# Shaping a minibinder against a sulfhydryl oxidase

A tryptophan lying between two closely spaced cysteines marks this site on the target, a fungal sulfhydryl oxidase. The binder has 66 residues and meets the site with two helices and a C-terminal loop. All structures and binding effects here are computed predictions, and none comes from an experiment.

Target sequence: MAKEKSKGPNGAVASTPNTSTSATFPEQPADCPPDVEQLGRSSWTLLHSITGNYPVRPSPQLQDDTRRFMYTFSKLYPCWTCAEDFQRWLSEDKNAPRVSSREEFGRWMCEAHNAVNEKLGKNQFDCNKWEERWRTGWKDGRCDF

Starting binder: MSEEESAEVFLRYLLEKMERLSEAIKKAEKEGDEVALYSFERNFRWFFRAYIAVANGEFDDDGVWF

In silico complex, binder last:
């Protein structure tokens, strides 16, 4: 069962009824604790959105707060084995959060996501496109409203 | 990477997480840590169901697995 929608722009928006195109197991009702997949998807949406809203030239204090946030987030993430993996990845010097500008932080978040994608056997996202994906929308205009 | 290679990588990842959680569950039981136990068992069940789904050919590589 997908997340329930009671109403949309057209008065009634049902979940897509096409179950033959995607092989997933049923989701919990929307008012239940999130599962691993729901948590992960929501968390990446939040994290990437944070990078899209990050200043081009962040203050030194914001940079320190953002760096601290990333390490604290990795400790609090409520999937223990997922959090352990992320903490281990963060502990390597080459993977320290790059928070000196929006461009650096957005690109770094894309790299973090790709590190997880690699562990999951997923394709890599082209990190040159992170801003189109998460801040401005695609250049073909499909996100223009 | 081919879809078969991607699915195999994911199956190995899921198995690893189940093994790690099984160890953590045994420890939480021994220590009487009921909060951790509840969390670990919920996560274990999700990884188990994902493993079964992927093993039955239900792999989705569009980013929905977290």
């Amino acid at each position: 069962m997908a997340k329930e929608k009671s109403k949309g722009p057209n008065g009634a928006v049902a979940s897509t009824p096409n179950t033959s195109t995607s092989a997933t197991f049923p989701e919990q009702p929307a008012d239940c604790p999130p599962d691993v997949e729901q948590l992960g998807r929501s968390s990446w949406t939040l994290l990437h959105s944070i990078t899209g809203n990050y200043p081009v030239r962040p203050s030194p204090q914001l940079q320190d707060d953002t760096r601290r946030f990333m390490y604290t987030f990795s400790k609090l993430y409520p999937c223990w084995t997922c959090a352990e993996d992320f903490q281990r990845w963060l502990s390597e010097d080459k993977n320290a959060p790059r928070v000196s500008s929006r461009e650096e932080f957005g690109r770094w978040m894309c790299e973090a996501h790709n590190a997880v994608n690699e562990k999951l056997g997923k394709n890599q996202f082209d990190c040159n496109k992170w801003e189109e994906r998460w801040r401005t929308g695609w250049k073909d205009g499909r996100c223009d409203f | 990477m081919s879809e078969e290679e991607s699915a195999e990588v994911f199956l190995r990842y899921l198995l690893e997480k189940m093994e790690r959680l099984s160890e953590a569950i045994k420890k939480a039981e021994k220590e009487g840590d009921e909060v951790a136990l509840y969390s670990f068992e919920r996560n274990f069940r999700w990884f188990f169901r994902a493993y079964i789904a992927v093993a039955n050919g239900e792999f989705d590589d569009d980013g929905v697995w977290f």

Each variant is made from the running best and compared with it. Residues belong to the binder unless labelled as the target's.

## Helix 1 and its neighbours

Q: Y13 rests against target K119 and L120, while D62 in the loop has no lasting partner. What does Y13->A/D62->N do?

A: Predicted binding is stronger, and this becomes the running best. A13 only grazes those target residues, and N62 remains unengaged. The binder shifts: R20 gains a hydrogen bond to the backbone of target T81, and R42 loses one to target Q28. A smaller residue may let helix 1 settle differently, though neither replacement is tested alone.

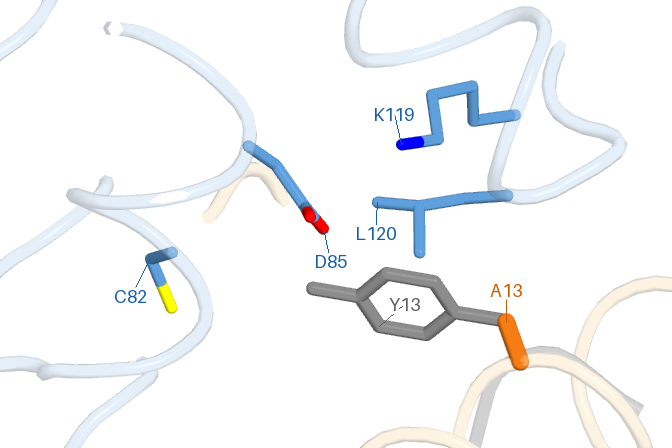
Y13->A near target C82, D85, K119 and L120, with the old side chain gray, the new one orange and target residues blue. These views use one predicted model apiece and draw its polar contacts as dashes; some don't hold up in repeat predictions, and the text doesn't count them.

Q: R20 lies against target W80 and T81, bonds to the latter's backbone, and forms salt bridges with target E84 and D85, despite nearby target R88. How does R20->N fare?

A: The variant is predicted to bind much more weakly, with no reliable placement on the target. Asparagine is short and neutral, so it probably cannot replace arginine's reach or its pairing with the acids.

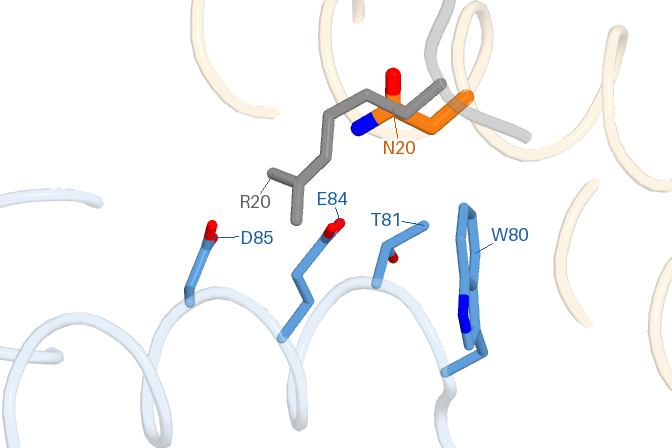
R20->N beside target W80, T81, E84 and D85.

Q: K17 touches target T81 and forms a salt bridge with target D85, whereas F59 has no stable contact. What follows from K17->L/F59->N?

A: Predicted binding is far weaker, and the binder's position becomes uncertain. Leucine cannot pair with an acid, a plausible cause, although the loop replacement may contribute.

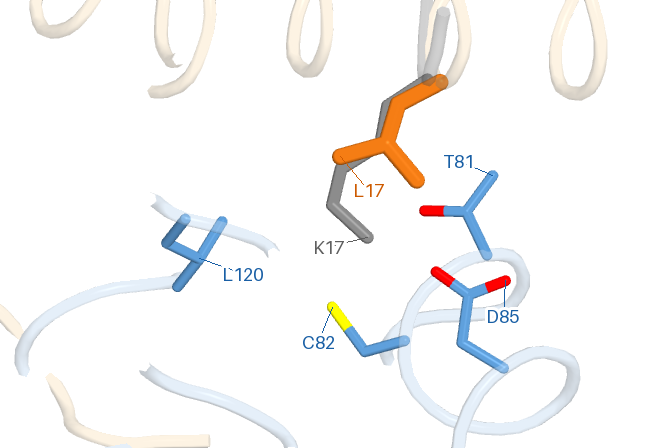
K17->L, overlaid on the earlier pose, near target T81, C82, D85 and L120.

Q: R49 leans on target F25 and hydrogen-bonds to the backbone of target P26. What if it changes along with the salt-bridging R20, in R20->N/R49->K?

A: Much weaker binding is predicted, without a dependable pose. R20->N does this by itself, so little can be learned about the lysine.

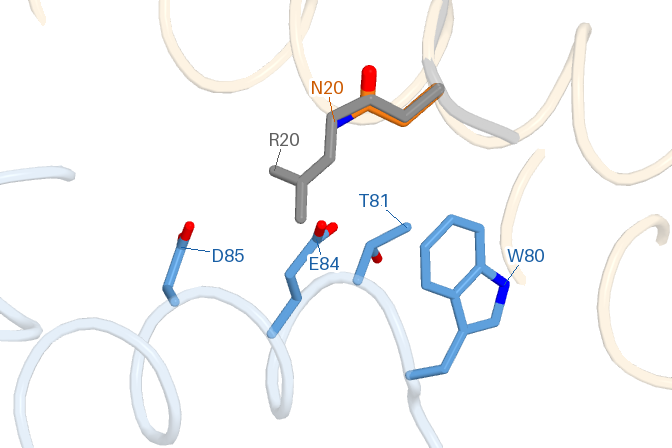
R20->N with target W80, T81, E84 and D85.

Q: F66, the last residue, nestles against target V36 and L120, and K17 pairs with target D85. How does K17->S/F66->I compare?

A: It is predicted to bind far more weakly, and no clear arrangement emerges. Losing the charge, the aromatic ring or both could be responsible.

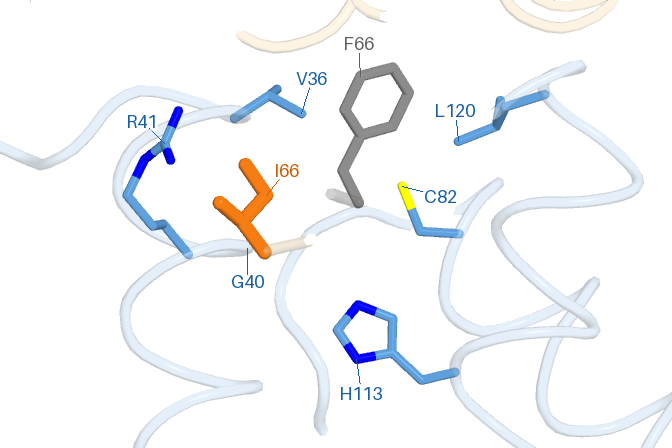
F66->I, superimposed on the earlier pose, among target V36, G40, R41, C82, H113 and L120.

Q: V9 sits against target G121, and R20 reaches target E84 and D85. What comes of V9->I/R20->A?

A: Predicted binding is much weaker, with no trustworthy pose. The effect of I9 cannot be separated, but alanine, like asparagine, removes the charge that position 20 appears to need.

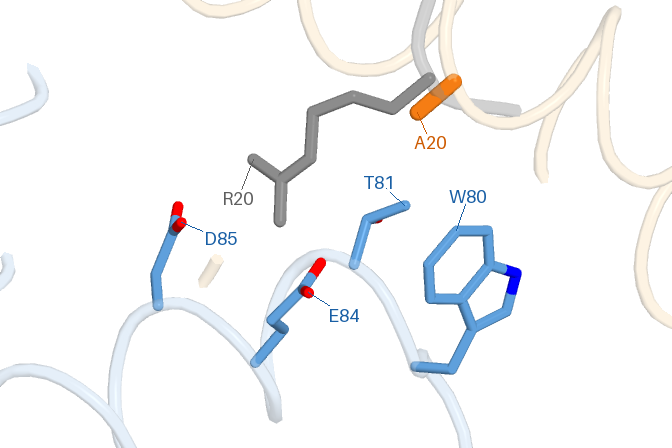
R20->A facing target W80, T81, E84 and D85.

## Helix 2 and the target's tryptophan

Q: A13 skims target K119 and L120, while F40 rests on target W80. What is the effect of A13->N/F40->I?

A: The prediction is much weaker binding, and the binder cannot be placed with confidence. Isoleucine may cover the tryptophan less well than a flat ring does, or polar asparagine may sit poorly beside the target's leucine.

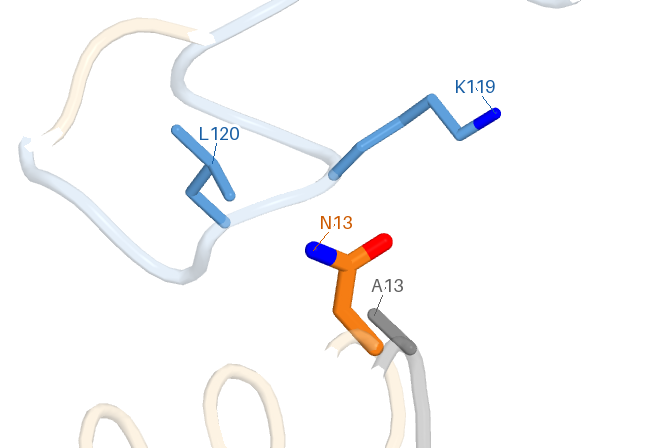
A13->N next to target K119 and L120.

Q: F40 meets target W80, and F66 meets target V36 and L120. What happens when both become aliphatic in F40->L/F66->I?

A: This variant is predicted to bind much more weakly. The pose moves, L40 has no consistent contact, I66 keeps only target L120, and A24 leaves target W80. Hydrophobicity alone seems insufficient, with ring size or shape mattering at one or both positions.

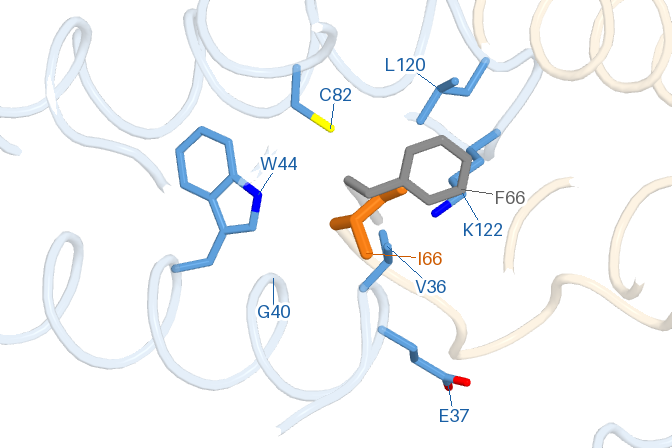
F66->I among target V36, E37, G40, W44, C82, L120 and K122.

Q: N43 lightly brushes target V36, P78, C79 and W80, and F59 has no regular partner. Where does N43->E/F59->I lead?

A: Predicted binding is much stronger, making this the running best. In a shifted pose, E43 lies against target C79 and W80 and hydrogen-bonds to the backbone of target W80 and T81, as well as the threonine's side chain. I59 settles on target A23, T24 and F25. Elsewhere, K17 bonds to target T81, L21 reaches target W80, and the W65 backbone bonds to target E37.

Target W80 and T81 begin a helix, where backbone NH groups are typically free, so a carboxylate probably suits this spot. Both replacements may share in the gain.

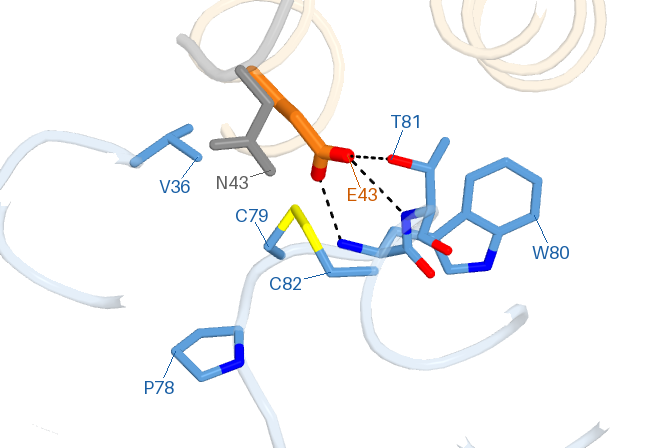
N43->E beside target V36, P78, C79, W80, T81 and C82.

## The binder's C-terminal loop

Q: D61 hydrogen-bonds through its backbone to target K122. What does D61->P change?

A: The variant is predicted to bind more tightly and is carried forward. P61 hardly touches target K122, and F10 loses contact with it. However, N62 now lies against target K122 and N123 and bonds to the latter's backbone. Proline restricts backbone motion, which may hold its neighbour in a useful position.

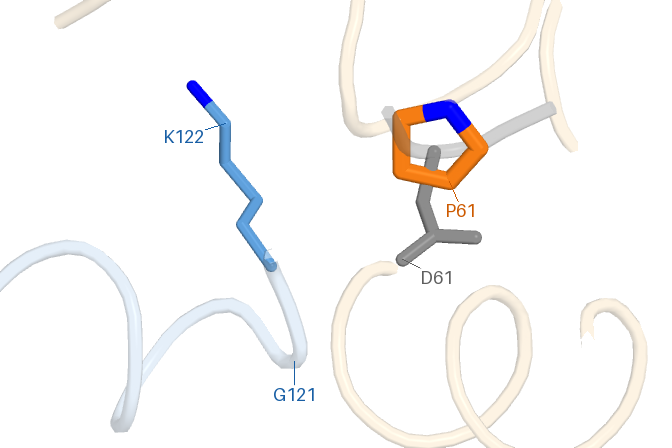
D61->P near target G121 and K122.

Q: K17 touches target T81 and pairs with target D85, while N62 lies along target K122 and N123. How does K17->Q/N62->E turn out?

A: Predicted binding is weaker. Q17 hydrogen-bonds to target T81, and E62 adds a bond to target N123, but the salt bridge is gone. R20 and L21 also leave target W80, and F47 leaves target V36. A need for positive charge at 17 would fit all the variants there, though none isolates it.

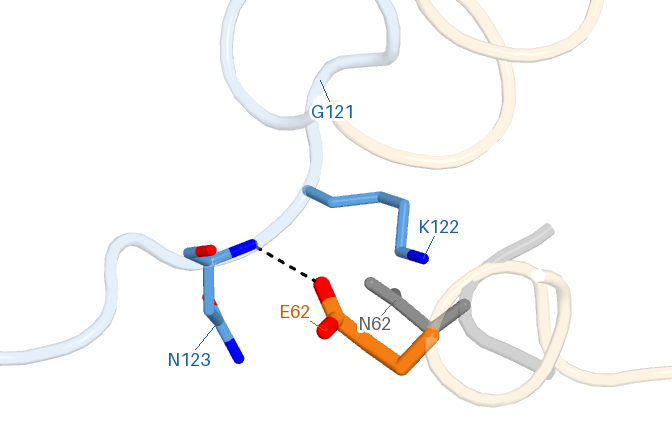
N62->E alongside target G121, K122 and N123.

Q: W65 lies against target R41, W44 and H113. What happens with W65->K?

A: Predicted binding is about the same, and the running best stays. K65 still touches target R41, its backbone bonds to target E37, and F66 gains contact with target C82. Either the ring contributes little or these contacts compensate.

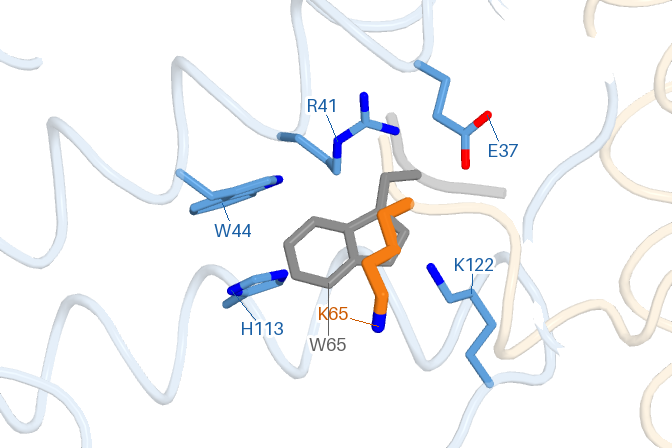
W65->K among target E37, R41, W44, H113 and K122.

## The faces of the two helices

Q: R42 hydrogen-bonds to the backbone of target P33 and P34. What is the result of R42->K?

A: There is little change in predicted binding, so R42 remains. K42 scarcely reaches the prolines, while W46 gains a hydrogen bond to target D35. The arginine's bonds appear dispensable.

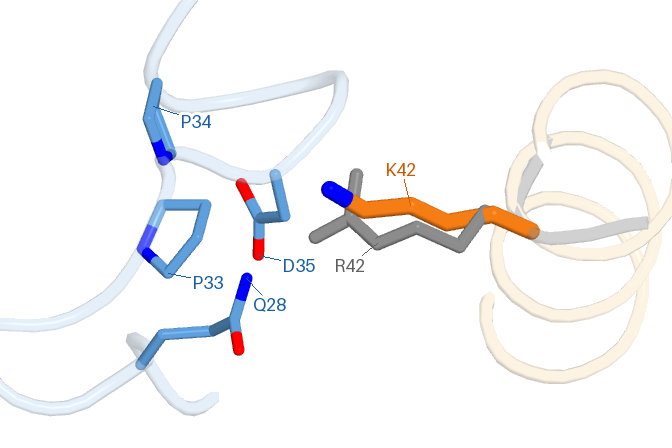
R42->K near target Q28, P33, P34 and D35.

Q: L21 touches target W80 and T81, the same residues that E43 hydrogen-bonds to. How does L21->M/E43->M perform?

A: It is predicted to bind far more weakly. M21 keeps leucine's partners, while M43 touches target P78 and C79 without the hydrogen bonds. Their loss probably explains part of the drop.

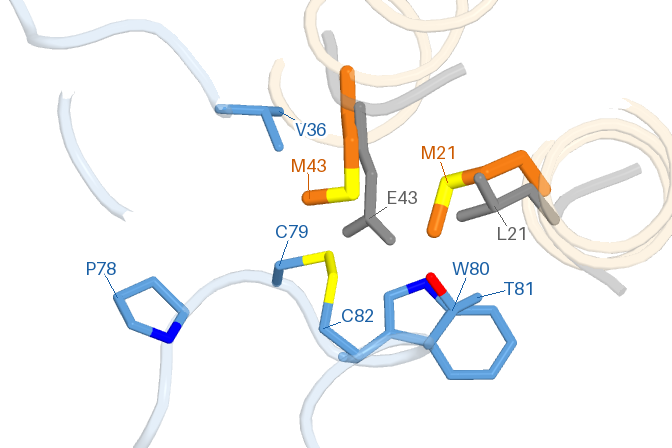
L21->M/E43->M with target V36, P78, C79, W80, T81 and C82.

Q: What about E43->M alone, replacing the glutamate bonded to target W80 and T81 while keeping L21?

A: Predicted binding is weaker. M43 touches only target C79, which supports the idea that the start of this target helix favors a hydrogen-bond acceptor. The drop is smaller than with both methionines, suggesting that L21->M adds a cost there that its contacts do not explain.

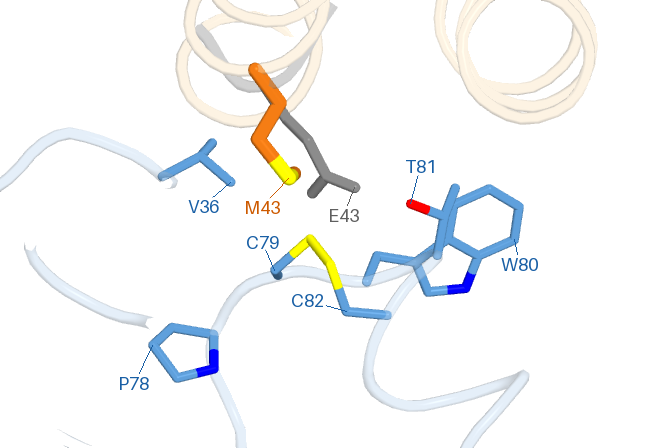
E43->M beside target V36, P78, C79, W80, T81 and C82.

Q: R42 bonds to the main chain of target P33 and P34, and the G63 backbone bonds to target R41. What does R42->F/G63->W bring?

A: Predicted binding is essentially level, and neither replacement is kept. F42 rests on target D35. W63 retains the backbone bond and touches target S6, while W65 reaches target P9. Contacts near the target's N-terminus seem to bring no net benefit here.

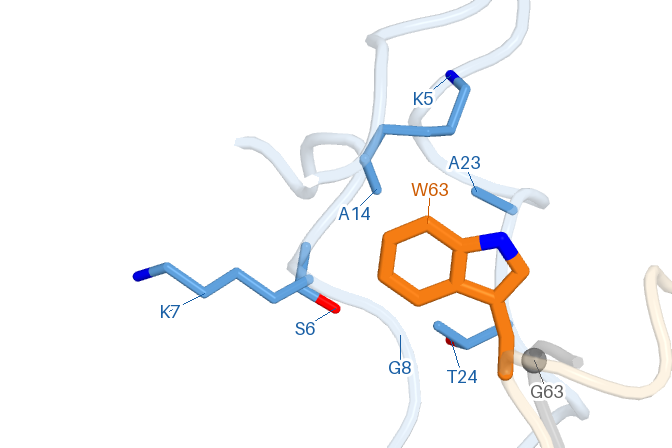
G63->W with target K5, S6, K7, G8, A14, A23 and T24.

Q: V9 contacts target G121, and L21 contacts target W80 and T81. What is the outcome of V9->Y/L21->Q?

A: Binding is predicted to be much weaker. Y9 spreads across target K119, L120 and G121, while Q21 hydrogen-bonds to target T81 but loses target W80. Leucine's nonpolar shape may matter at 21, as the methionine variant also hints, though the bulky tyrosine could be at fault.

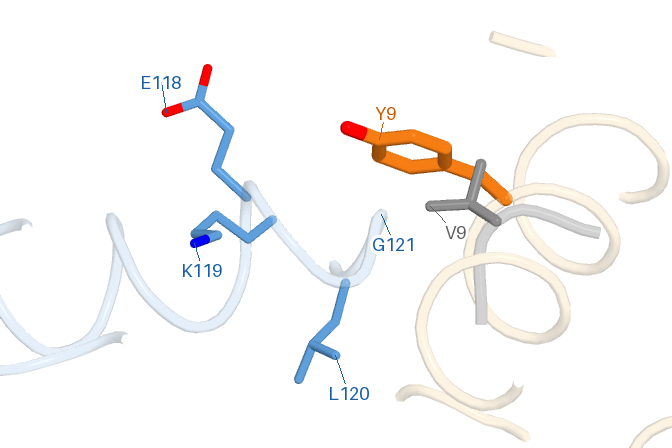
V9->Y against target E118, K119, L120 and G121.

## Side chains along the loop

Q: N62 touches target K122 and N123, and W65 touches target R41, W44 and H113. How does N62->Q/W65->K compare?

A: Predicted binding holds roughly steady, leaving the running best in place. Q62 preserves asparagine's contacts and adds a hydrogen bond to target N123. K65 touches target R41 and bonds through its backbone to target E37. Both positions appear tolerant.

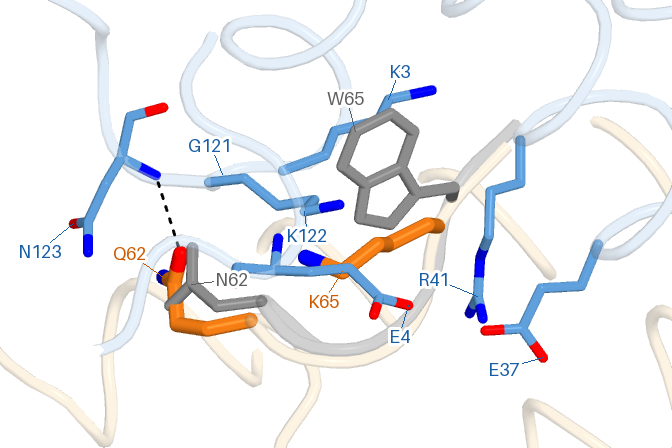
N62->Q/W65->K near target E37, R41, G121, K122 and N123.

Q: E58 just grazes target S22 and A23, while W65 rests on target R41, W44 and H113. What does E58->K/W65->Y do?

A: The variant is predicted to bind about as tightly and is not adopted. The K58 backbone bonds to target T24. Y65 touches target E37 and R41, with a backbone bond to the former. Such bonds need no particular side chain, which may explain the tolerance.

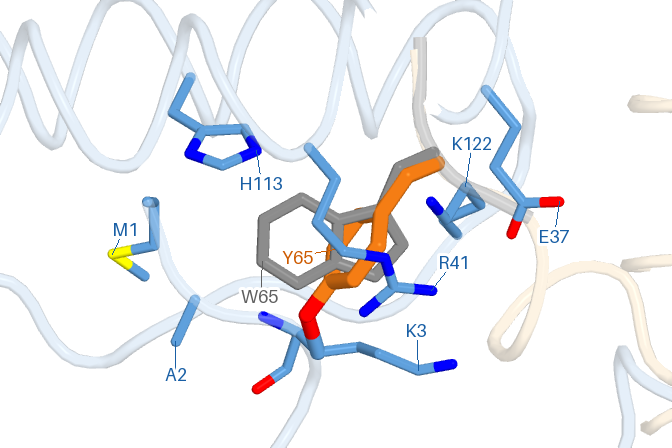
W65->Y among target E37, R41, H113 and K122.

## The whole interface

The best design overall carries Y13->A/N43->E/F59->I/D61->P/D62->N and is predicted to bind much more tightly than the starting binder.

Final binder: MSEEESAEVFLRALLEKMERLSEAIKKAEKEGDEVALYSFEREFRWFFRAYIAVANGEIDPNGVWF

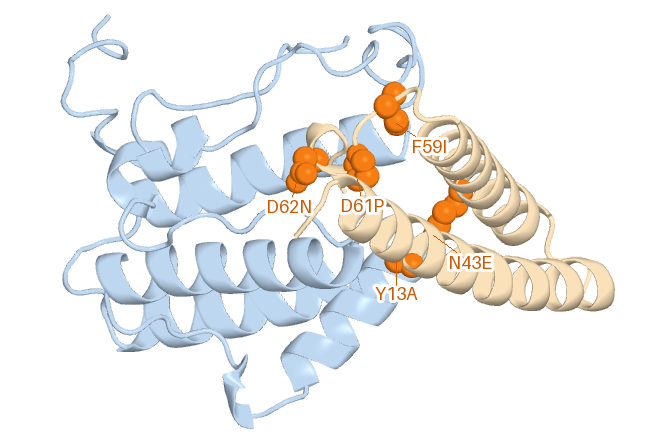
The final complex, with the target pale blue, the binder pale orange and side chains that differ from the start as orange spheres.

The predictions favor a binder that surrounds target W80 and T81. The clearest evidence supports glutamate at 43, accepting hydrogen bonds from the start of that helix, and arginine at 20, reaching target E84 and D85. Proline at 61 also helps, probably by shaping the loop beside target K122 and N123.

Paired replacements suggest, less firmly, a small residue at 13, lysine at 17, leucine at 21, isoleucine at 59 against target F25, and aromatic rings at 40 and 66. Positions 42, 58, 63 and 65 accept the alternatives tried. The predictions argue against removing the positive charges facing the target's acids, making 43 nonpolar, or giving up both rings at 40 and 66, and they do not reliably reward extra contacts at the rim.